User: The target is an LTXXQ motif family protein from the Bacteroidota/Chlorobiota group.

Target sequence: MTTTIAIRTLVLAGIIAFGAAEMSAQQPVESRVRRVPVSQQHLQPTSVAPIAASAKSELKLTAQQSTKIAAMSNQVAALQAERTKLWSEYKAITARPDYSDDIAFAEAAPRMKRIVEINEQLAPIVARHKTEIATVLNPTQLSRVNTLAASAN

Starting 83-residue minibinder: SELLEELKELIKEDPNYKVSAYDFVFMEQKALEKEGKKVKIKDIKNLDDLLEGIDKILEAIKDDPEFQEEVIKEMMEEIKEAQ

Structure prediction before any mutation:
Amino acid sequence: MTTTIAIRTLVLAGIIAFGAAEMSAQQPVESRVRRVPVSQQHLQPTSVAPIAASAKSELKLTAQQSTKIAAMSNQVAALQAERTKLWSEYKAITARPDYSDDIAFAEAAPRMKRIVEINEQLAPIVARHKTEIATVLNPTQLSRVNTLAASAN
Amino acid sequence: SELLEELKELIKEDPNYKVSAYDFVFMEQKALEKEGKKVKIKDIKNLDDLLEGIDKILEAIKDDPEFQEEVIKEMMEEIKEAQ
């Protein structure tokens, strides 16, 4: 639990954090005010497994590491790609010169809603990946993957 | 409440504020349902639906005015971050 709360992962919007709960028993009710607000991190949570899979030669992954990273990548790659596409479309919609309330409700909001739903689906998987990736990759490999992820758009 | 009216006026100012509020209402409905509360909010297709959804969220926690105020403040913060 954090205190802040999450985003529960459940919360969403790509932001975790803290929310209120993380377990199977979700959050404690008494900390309801500790919701972490959704922020502009619409592409979180994100597993770096697809980046690690793509960089296996640079990272010098062993065969066993490659197999484990590829399996993890397969769990998230399609959802992470759909979210990226939706976010790109959302930005294009909200940048239109004719952007209006009607367009916001008809086109922008549904895309944001789907991004939130994807983030909810990703949250438990990404949390597990953060632990698993650290047991699969050595610290140098992991540091390099995180650098590659930070530079990816 | 004065804070609620401030929120509603803020929401009216910009289409992006409406999307941020829409997003917040959806997330809050889900959070309240996980706590066992039934929050019936119809599909939000326009501003009137959105404002009604906000009222439904606050009605669901009417026994906890401090929490209502915090929800309103959090929604205003989310709207500011949509900038």

Where does the binder sit?

Advisor: Its second helix lies along a mostly helical site, running from target Tyr99 and Asp101 across nonpolar Phe105, Ala109, Met112 and Val116 to Glu120. All structures and binding effects here are computed, not measured.

User: Round one makes the binder replacements Glu35→Val + Asn46→Glu + Glu78→Ile. Glu35 has no steady partner, Asn46 grazes target Phe105, and Glu78 grazes target Val38. Would you expect this to help?

Advisor: No, it should greatly hinder engagement. No reliable pose emerges, so contacts cannot explain why. The start remains the incumbent, the best design so far.

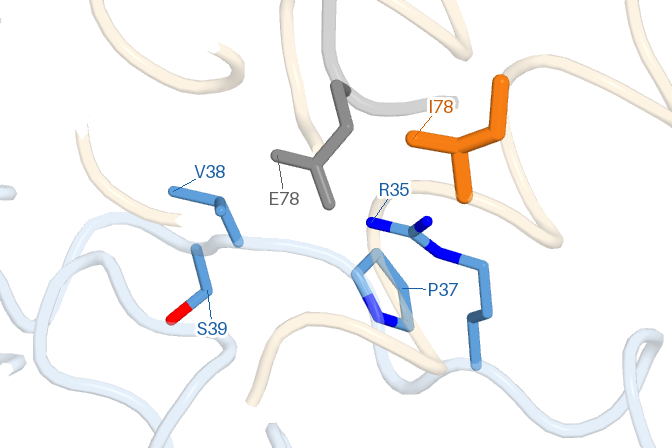
Glu78→Ile overlaid on the earlier pose near target Val38, with the old side chain gray, the new orange and target residues blue. These views use one predicted model apiece and draw its polar contacts as dashes; a bond that most other predictions lack is treated as absent in the text.

User: Asn16 hydrogen-bonds to target Tyr99, while Asn46 brushes target Phe105. Does Asn16→Phe + Asn46→Thr undermine the incumbent?

Advisor: Yes, predicted binding weakens. Phe16 rests against target Thr94 and Tyr99, but its ring cannot supply that hydrogen bond, which may explain the loss.

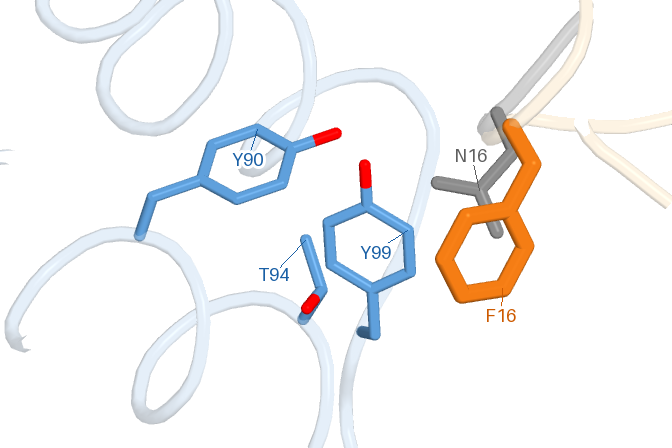
Asn16→Phe beside target Tyr90, Thr94 and Tyr99.

User: Lys34 touches target Leu10, and Glu70 has no regular partner. What is your verdict on Lys34→Asn + Glu70→Lys?

Advisor: Unfavourable; modelled binding goes down. The binder shifts and neither new residue finds a lasting contact, so losing target Leu10 may contribute.

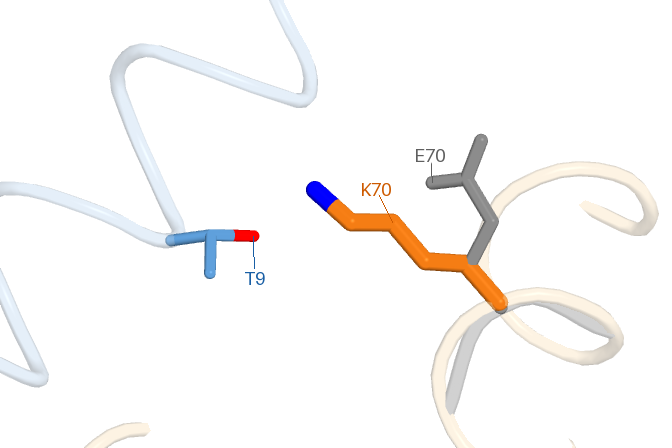
Glu70→Lys near target Thr9, with the old binder overlaid on the new pose.

User: Ile44 lies against target Phe105, while Phe67 lacks a stable contact. Does Ile44→Tyr + Phe67→Trp improve or worsen binding?

Advisor: It is predicted to worsen it. Trp67 reaches target Arg32, but Tyr44 only skims target Phe105, suggesting that isoleucine fits this binder loop better.

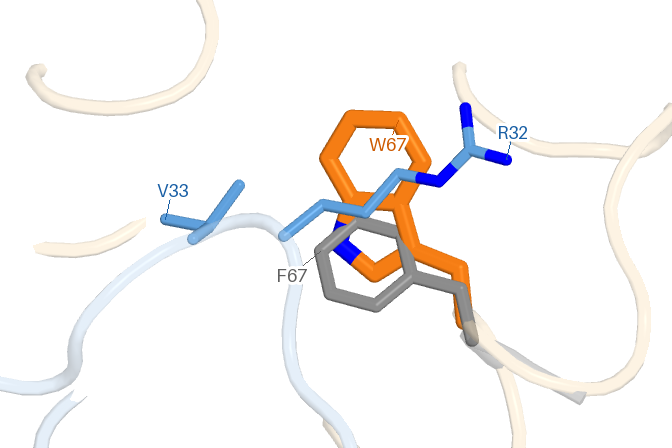
Phe67→Trp near target Arg32 and Val33, with the old binder overlaid on the new pose.

User: Pro15 nestles against target Tyr99, Ser100 and Asp101, and Glu78 grazes target Val38. Does Pro15→Tyr + Glu78→Ile hold on more tightly?

Advisor: Seemingly not; its predicted grip loosens sharply. Tyr15 keeps those neighbours, but binder Asn16 loses target Tyr99. Compact, rigid proline may position that hydrogen bond, though the now partnerless Ile78 could share the blame.

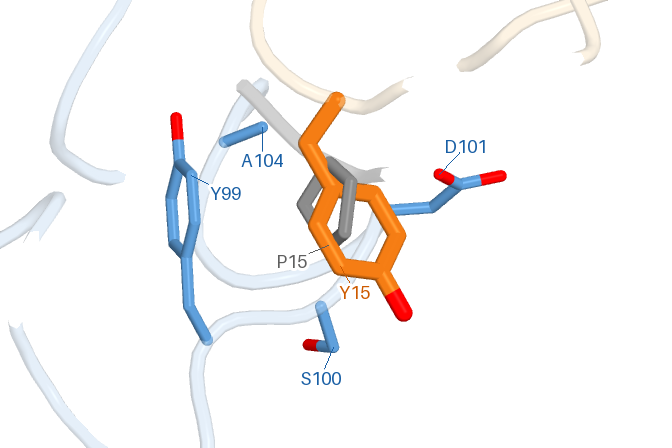
Pro15→Tyr beside target Tyr99, Ser100 and Asp101.

User: Leu50 presses on target Phe105, which Leu47 just reaches. True or false: Leu47→Val + Leu50→Tyr changes binding very little.

Advisor: False; computed binding deteriorates greatly, with no dependable placement. These third-helix leucines may support the binder's own fold as well as the interface.

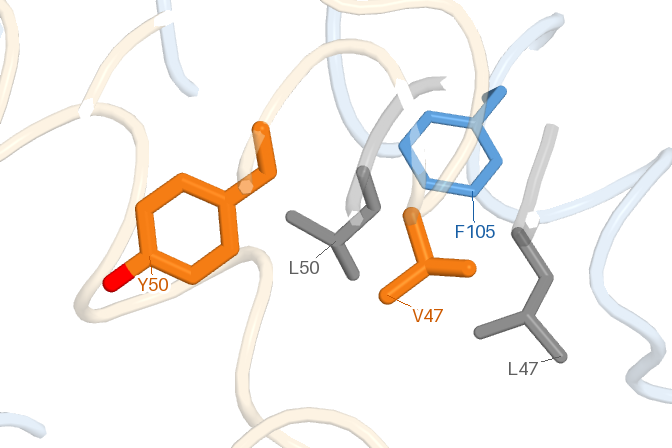
Leu47→Val + Leu50→Tyr near target Phe105.

User: Tyr22 meets target Ala109 and Lys113, Asp23 meets target Met112, and Phe24 has no steady partner. Should Tyr22→Leu + Asp23→Phe + Phe24→Tyr help?

Advisor: Yes, it is expected to help, and it becomes the incumbent. Phe23 spans target Gln41, His42, Met112 and Val116, Leu22 keeps target Ala109, and Tyr24 makes only glancing contacts. Binder Lys34 also takes over Lys30's salt bridge to target Glu120. Covering a nonpolar patch with a ring instead of a charge plausibly helps, but no replacement is isolated.

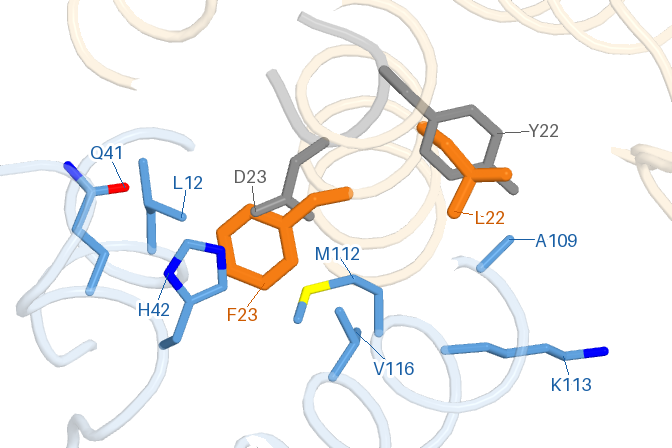
Tyr22→Leu + Asp23→Phe among target His42, Ala109, Met112 and Val116.

User: Met27 touches target Val116, and Glu78 now rests on target Val38. Does Met27→Gln + Glu78→Met undermine that progress?

Advisor: No, it builds on it in the predictions, and both are kept. Gln27 hydrogen-bonds to target Gln41, while Met78 gives target Val38 a flexible, nonpolar neighbour. Either could account for the gain.

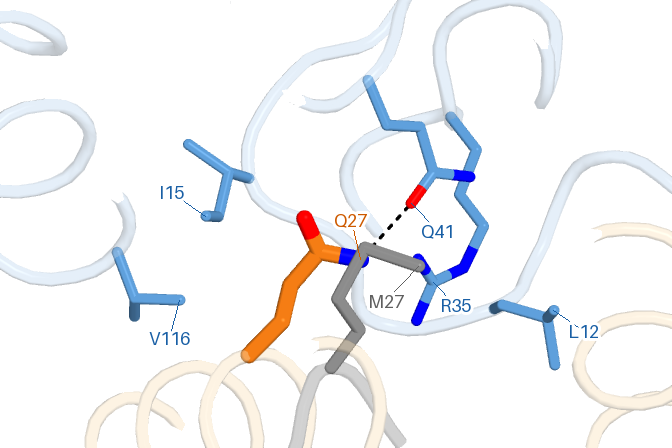
Met27→Gln near target Gln41 and Val116.

User: Phe23 covers target Gln41, His42, Met112 and Val116, and Phe67 now touches target Arg32. Your verdict on Phe23→Lys + Phe67→Tyr?

Advisor: Neutral; predicted binding is about flat, so the incumbent stays. Tyr67 loses contact, while Lys23 hydrogen-bonds to target His42 and lies along Met112 and Val116. Its long hydrocarbon stem may partly substitute for the ring.

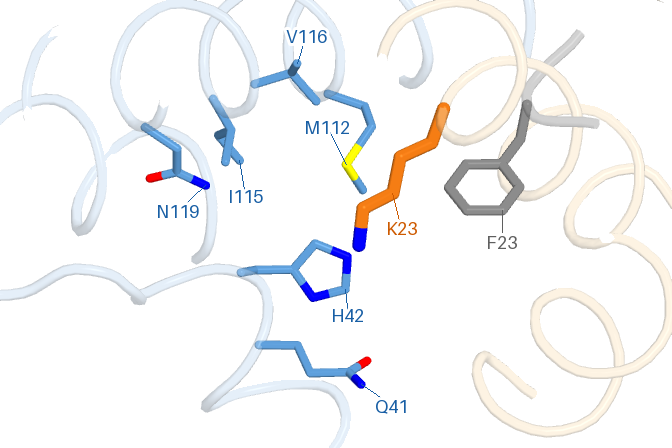
Phe23→Lys beside target His42, Met112 and Val116.

User: Asp14 skims target Asp101, and Gln27 hydrogen-bonds to target Gln41. Is binding better or worse with Asp14→Ile + Gln27→Leu?

Advisor: Far worse, by prediction, with no trustworthy pose. Leucine cannot make that bond, and Asp14 may stabilize the start of the binder's second helix, but the cause is uncertain.

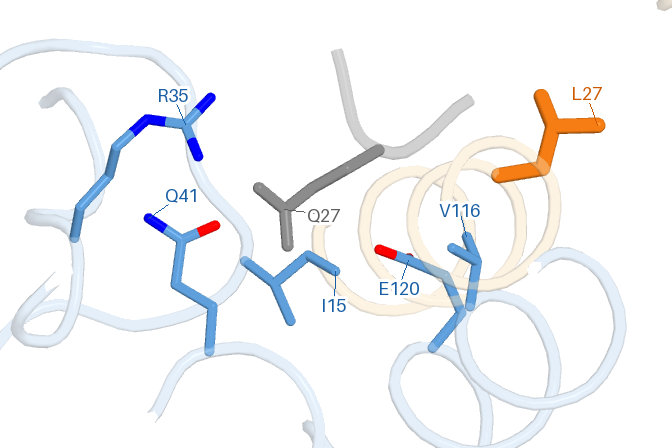
Gln27→Leu overlaid on the earlier pose near target Gln41 and Val116.

User: Val19 sits among target Tyr90, Ala104, Ala108 and Met112, and Phe26 against target Lys113 and Val116. Does Val19→Ile + Phe26→Tyr grip more tightly?

Advisor: Seemingly yes, in the model, and both carry forward. Ile19 adds target Ala109, while Tyr26 keeps the same partners. Isoleucine's extra carbon may fill the alanine-lined hollow better, although the tyrosine could contribute.

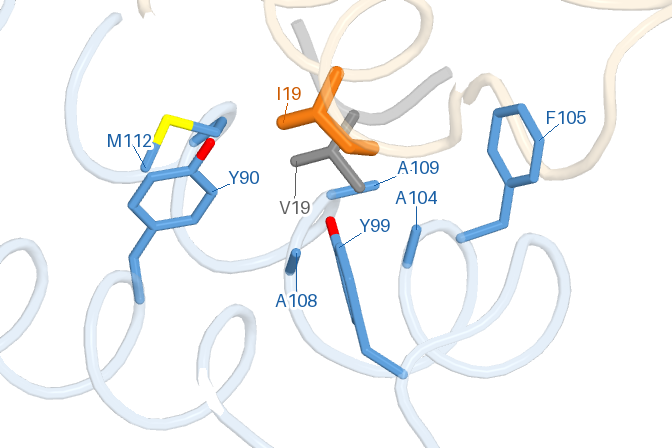
Val19→Ile among target Tyr90, Ala104, Ala108, Ala109 and Met112.

User: Pro15 still contacts target Tyr99 through Asp101, and Asn46 brushes target Phe105. True or false: Pro15→Asn + Asn46→Tyr makes little difference.

Advisor: False; predicted binding falls steeply, and the binder's position becomes uncertain. This again suggests a shaping role for proline, without separating the two replacements.

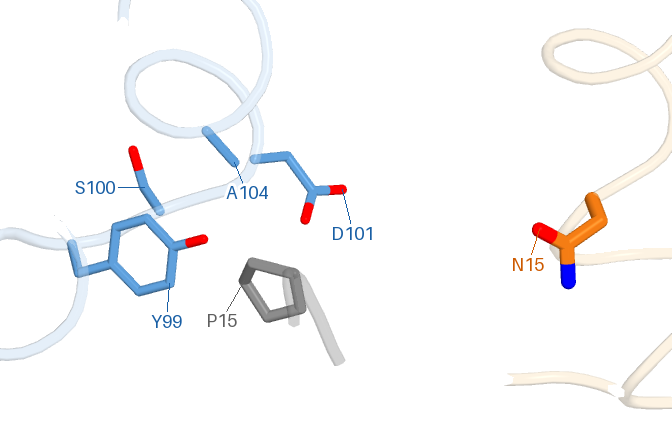
Pro15→Asn overlaid on the earlier pose beside target Tyr99, Ser100 and Asp101.

User: Ile19 fills that hollow, Glu35 lacks a partner, and Asp43 forms a salt bridge with target Lys113. Would Ile19→Glu + Glu35→Ser + Asp43→Tyr help?

Advisor: No, it is expected to hinder binding severely. Glu19 retains only target Tyr90, Tyr43 touches target Pro110 and Lys113 without pairing charges, and binder Asn16 loses its hydrogen bond. A charge facing the nonpolar hollow is probably costly, as the lost bridge may be.

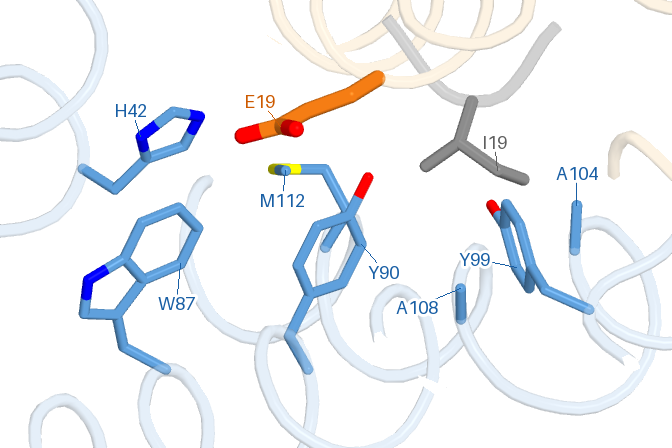
Ile19→Glu near target Tyr90, Ala104, Ala108 and Met112.

User: Lys18 bridges to target Asp101 and leans on Phe105, while binder Phe67 currently has no firm contact. Does Lys18→Arg + Phe67→Arg undermine the incumbent?

Advisor: Yes, modelled binding declines. Arg18 preserves lysine's interactions and Arg67 gains none, so the contacts leave this unexplained.

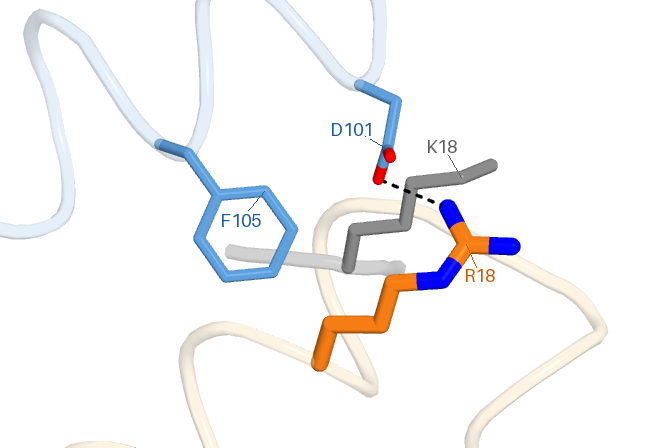
Lys18→Arg beside target Asp101 and Phe105.

User: Lys18 pairs with target Asp101, and Lys34 with target Glu120. How would you judge Lys18→Arg + Lys34→Val?

Advisor: Very unfavourable; predicted binding drops sharply. Arg18 keeps its bridge, but Val34 merely grazes target Val11. Losing Lys34's charge pair may matter even though binder Lys30 picks up target Glu120, and arginine may carry its own cost.

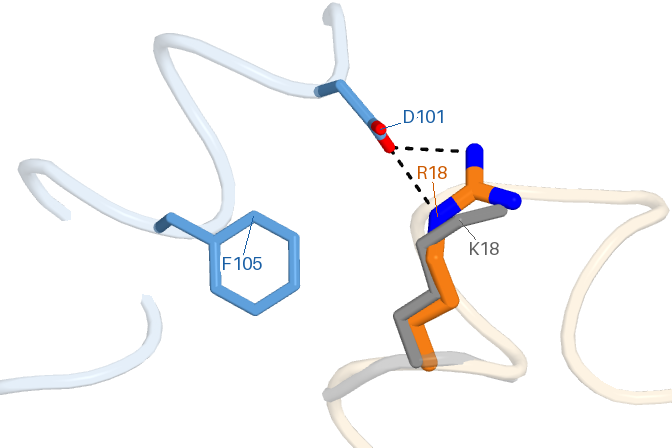
Lys18→Arg with target Asp101 and Phe105.

User: Leu22 contacts target Phe105 and Ala109, while Glu77 has no consistent partner. Does Leu22→Tyr + Glu77→Tyr improve or worsen binding?

Advisor: The prediction is that it worsens it. Tyr22 trades target Phe105 for Lys113, Tyr77 stays unengaged, and binder Phe23 loses target His42. The larger ring may nudge the helix out of its fit.

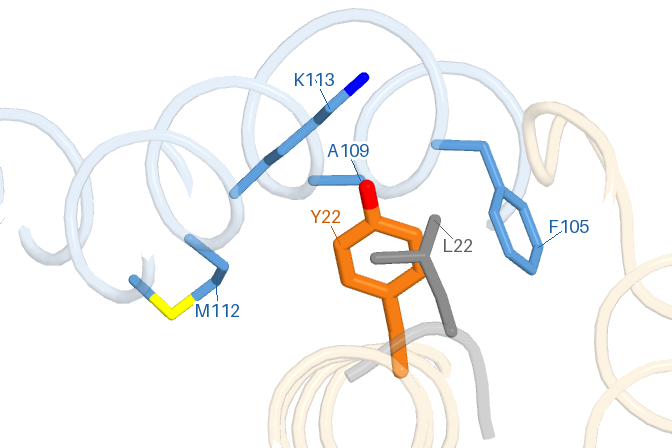
Leu22→Tyr among target Phe105, Ala109 and Lys113.

User: Leu22 has those same partners, Phe67 has none, and Glu81 touches target Val38. Does Leu22→Ile + Phe67→Arg + Glu81→Ile hold more tightly?

Advisor: Seemingly not; its predicted grip stays similar, and the incumbent remains. Ile22 keeps target Phe105 and Ala109, while the other two make only faint contacts. Either aliphatic side chain appears to suit binder position 22.

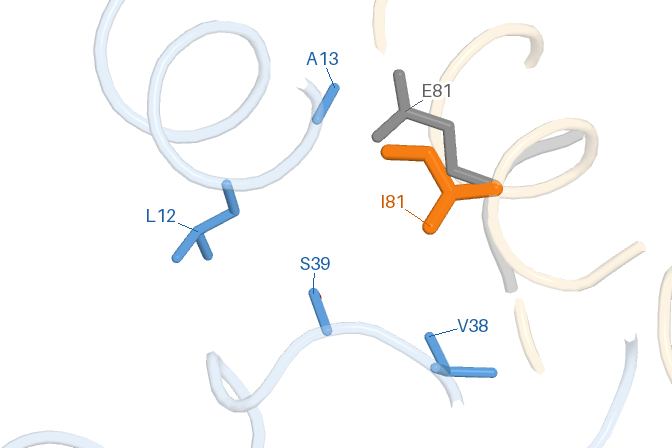
Glu81→Ile near target Val38 and Ser39, with the old binder overlaid on the new pose.

User: Which design is best overall?

Advisor: The one combining Val19→Ile + Tyr22→Leu + Asp23→Phe + Phe24→Tyr + Phe26→Tyr + Met27→Gln + Glu78→Met. It is predicted to bind far better than the start, with a confidently modelled interface.

Final sequence: SELLEELKELIKEDPNYKISALFYVYQEQKALEKEGKKVKIKDIKNLDDLLEGIDKILEAIKDDPEFQEEVIKEMMEMIKEAQ

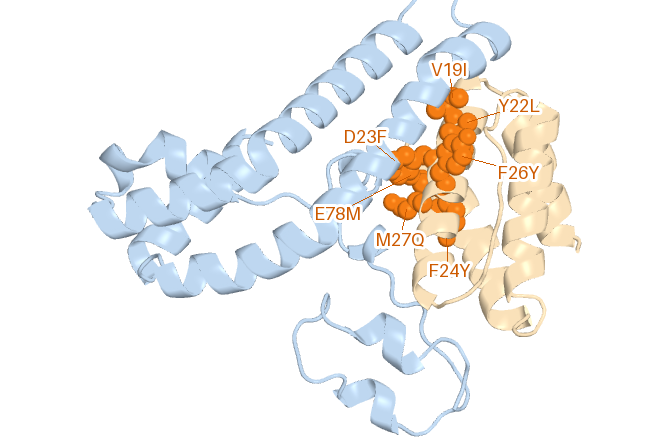
The final complex, with the target pale blue, the binder pale orange and side chains that differ from the start as orange spheres.

User: What does this target want from a binder?

Advisor: The predictions favor a helix with a nonpolar central face. That means isoleucine at binder position 19 for the alanine-lined hollow, leucine or isoleucine at 22, phenylalanine or possibly lysine at 23 over target Met112 and Val116, and an aromatic ring at 26. Beyond that helix, Ile44 meets target Phe105 and Met78 meets target Val38.

Around this core, they favor Pro15 and hydrogen-bonding Asn16 against target Tyr99, and salt bridges from binder Lys18, Lys34 and Asp43 to target Asp101, Glu120 and Lys113, respectively. Gln27 is retained, though its hydrogen bond is absent from the final model.

They disfavor charge at binder position 19, arginine at 18, replacing Pro15 or Lys34, and bulky rings at 16, 22, 44 or 50. Every round combines replacements, so each single-position preference remains an inference.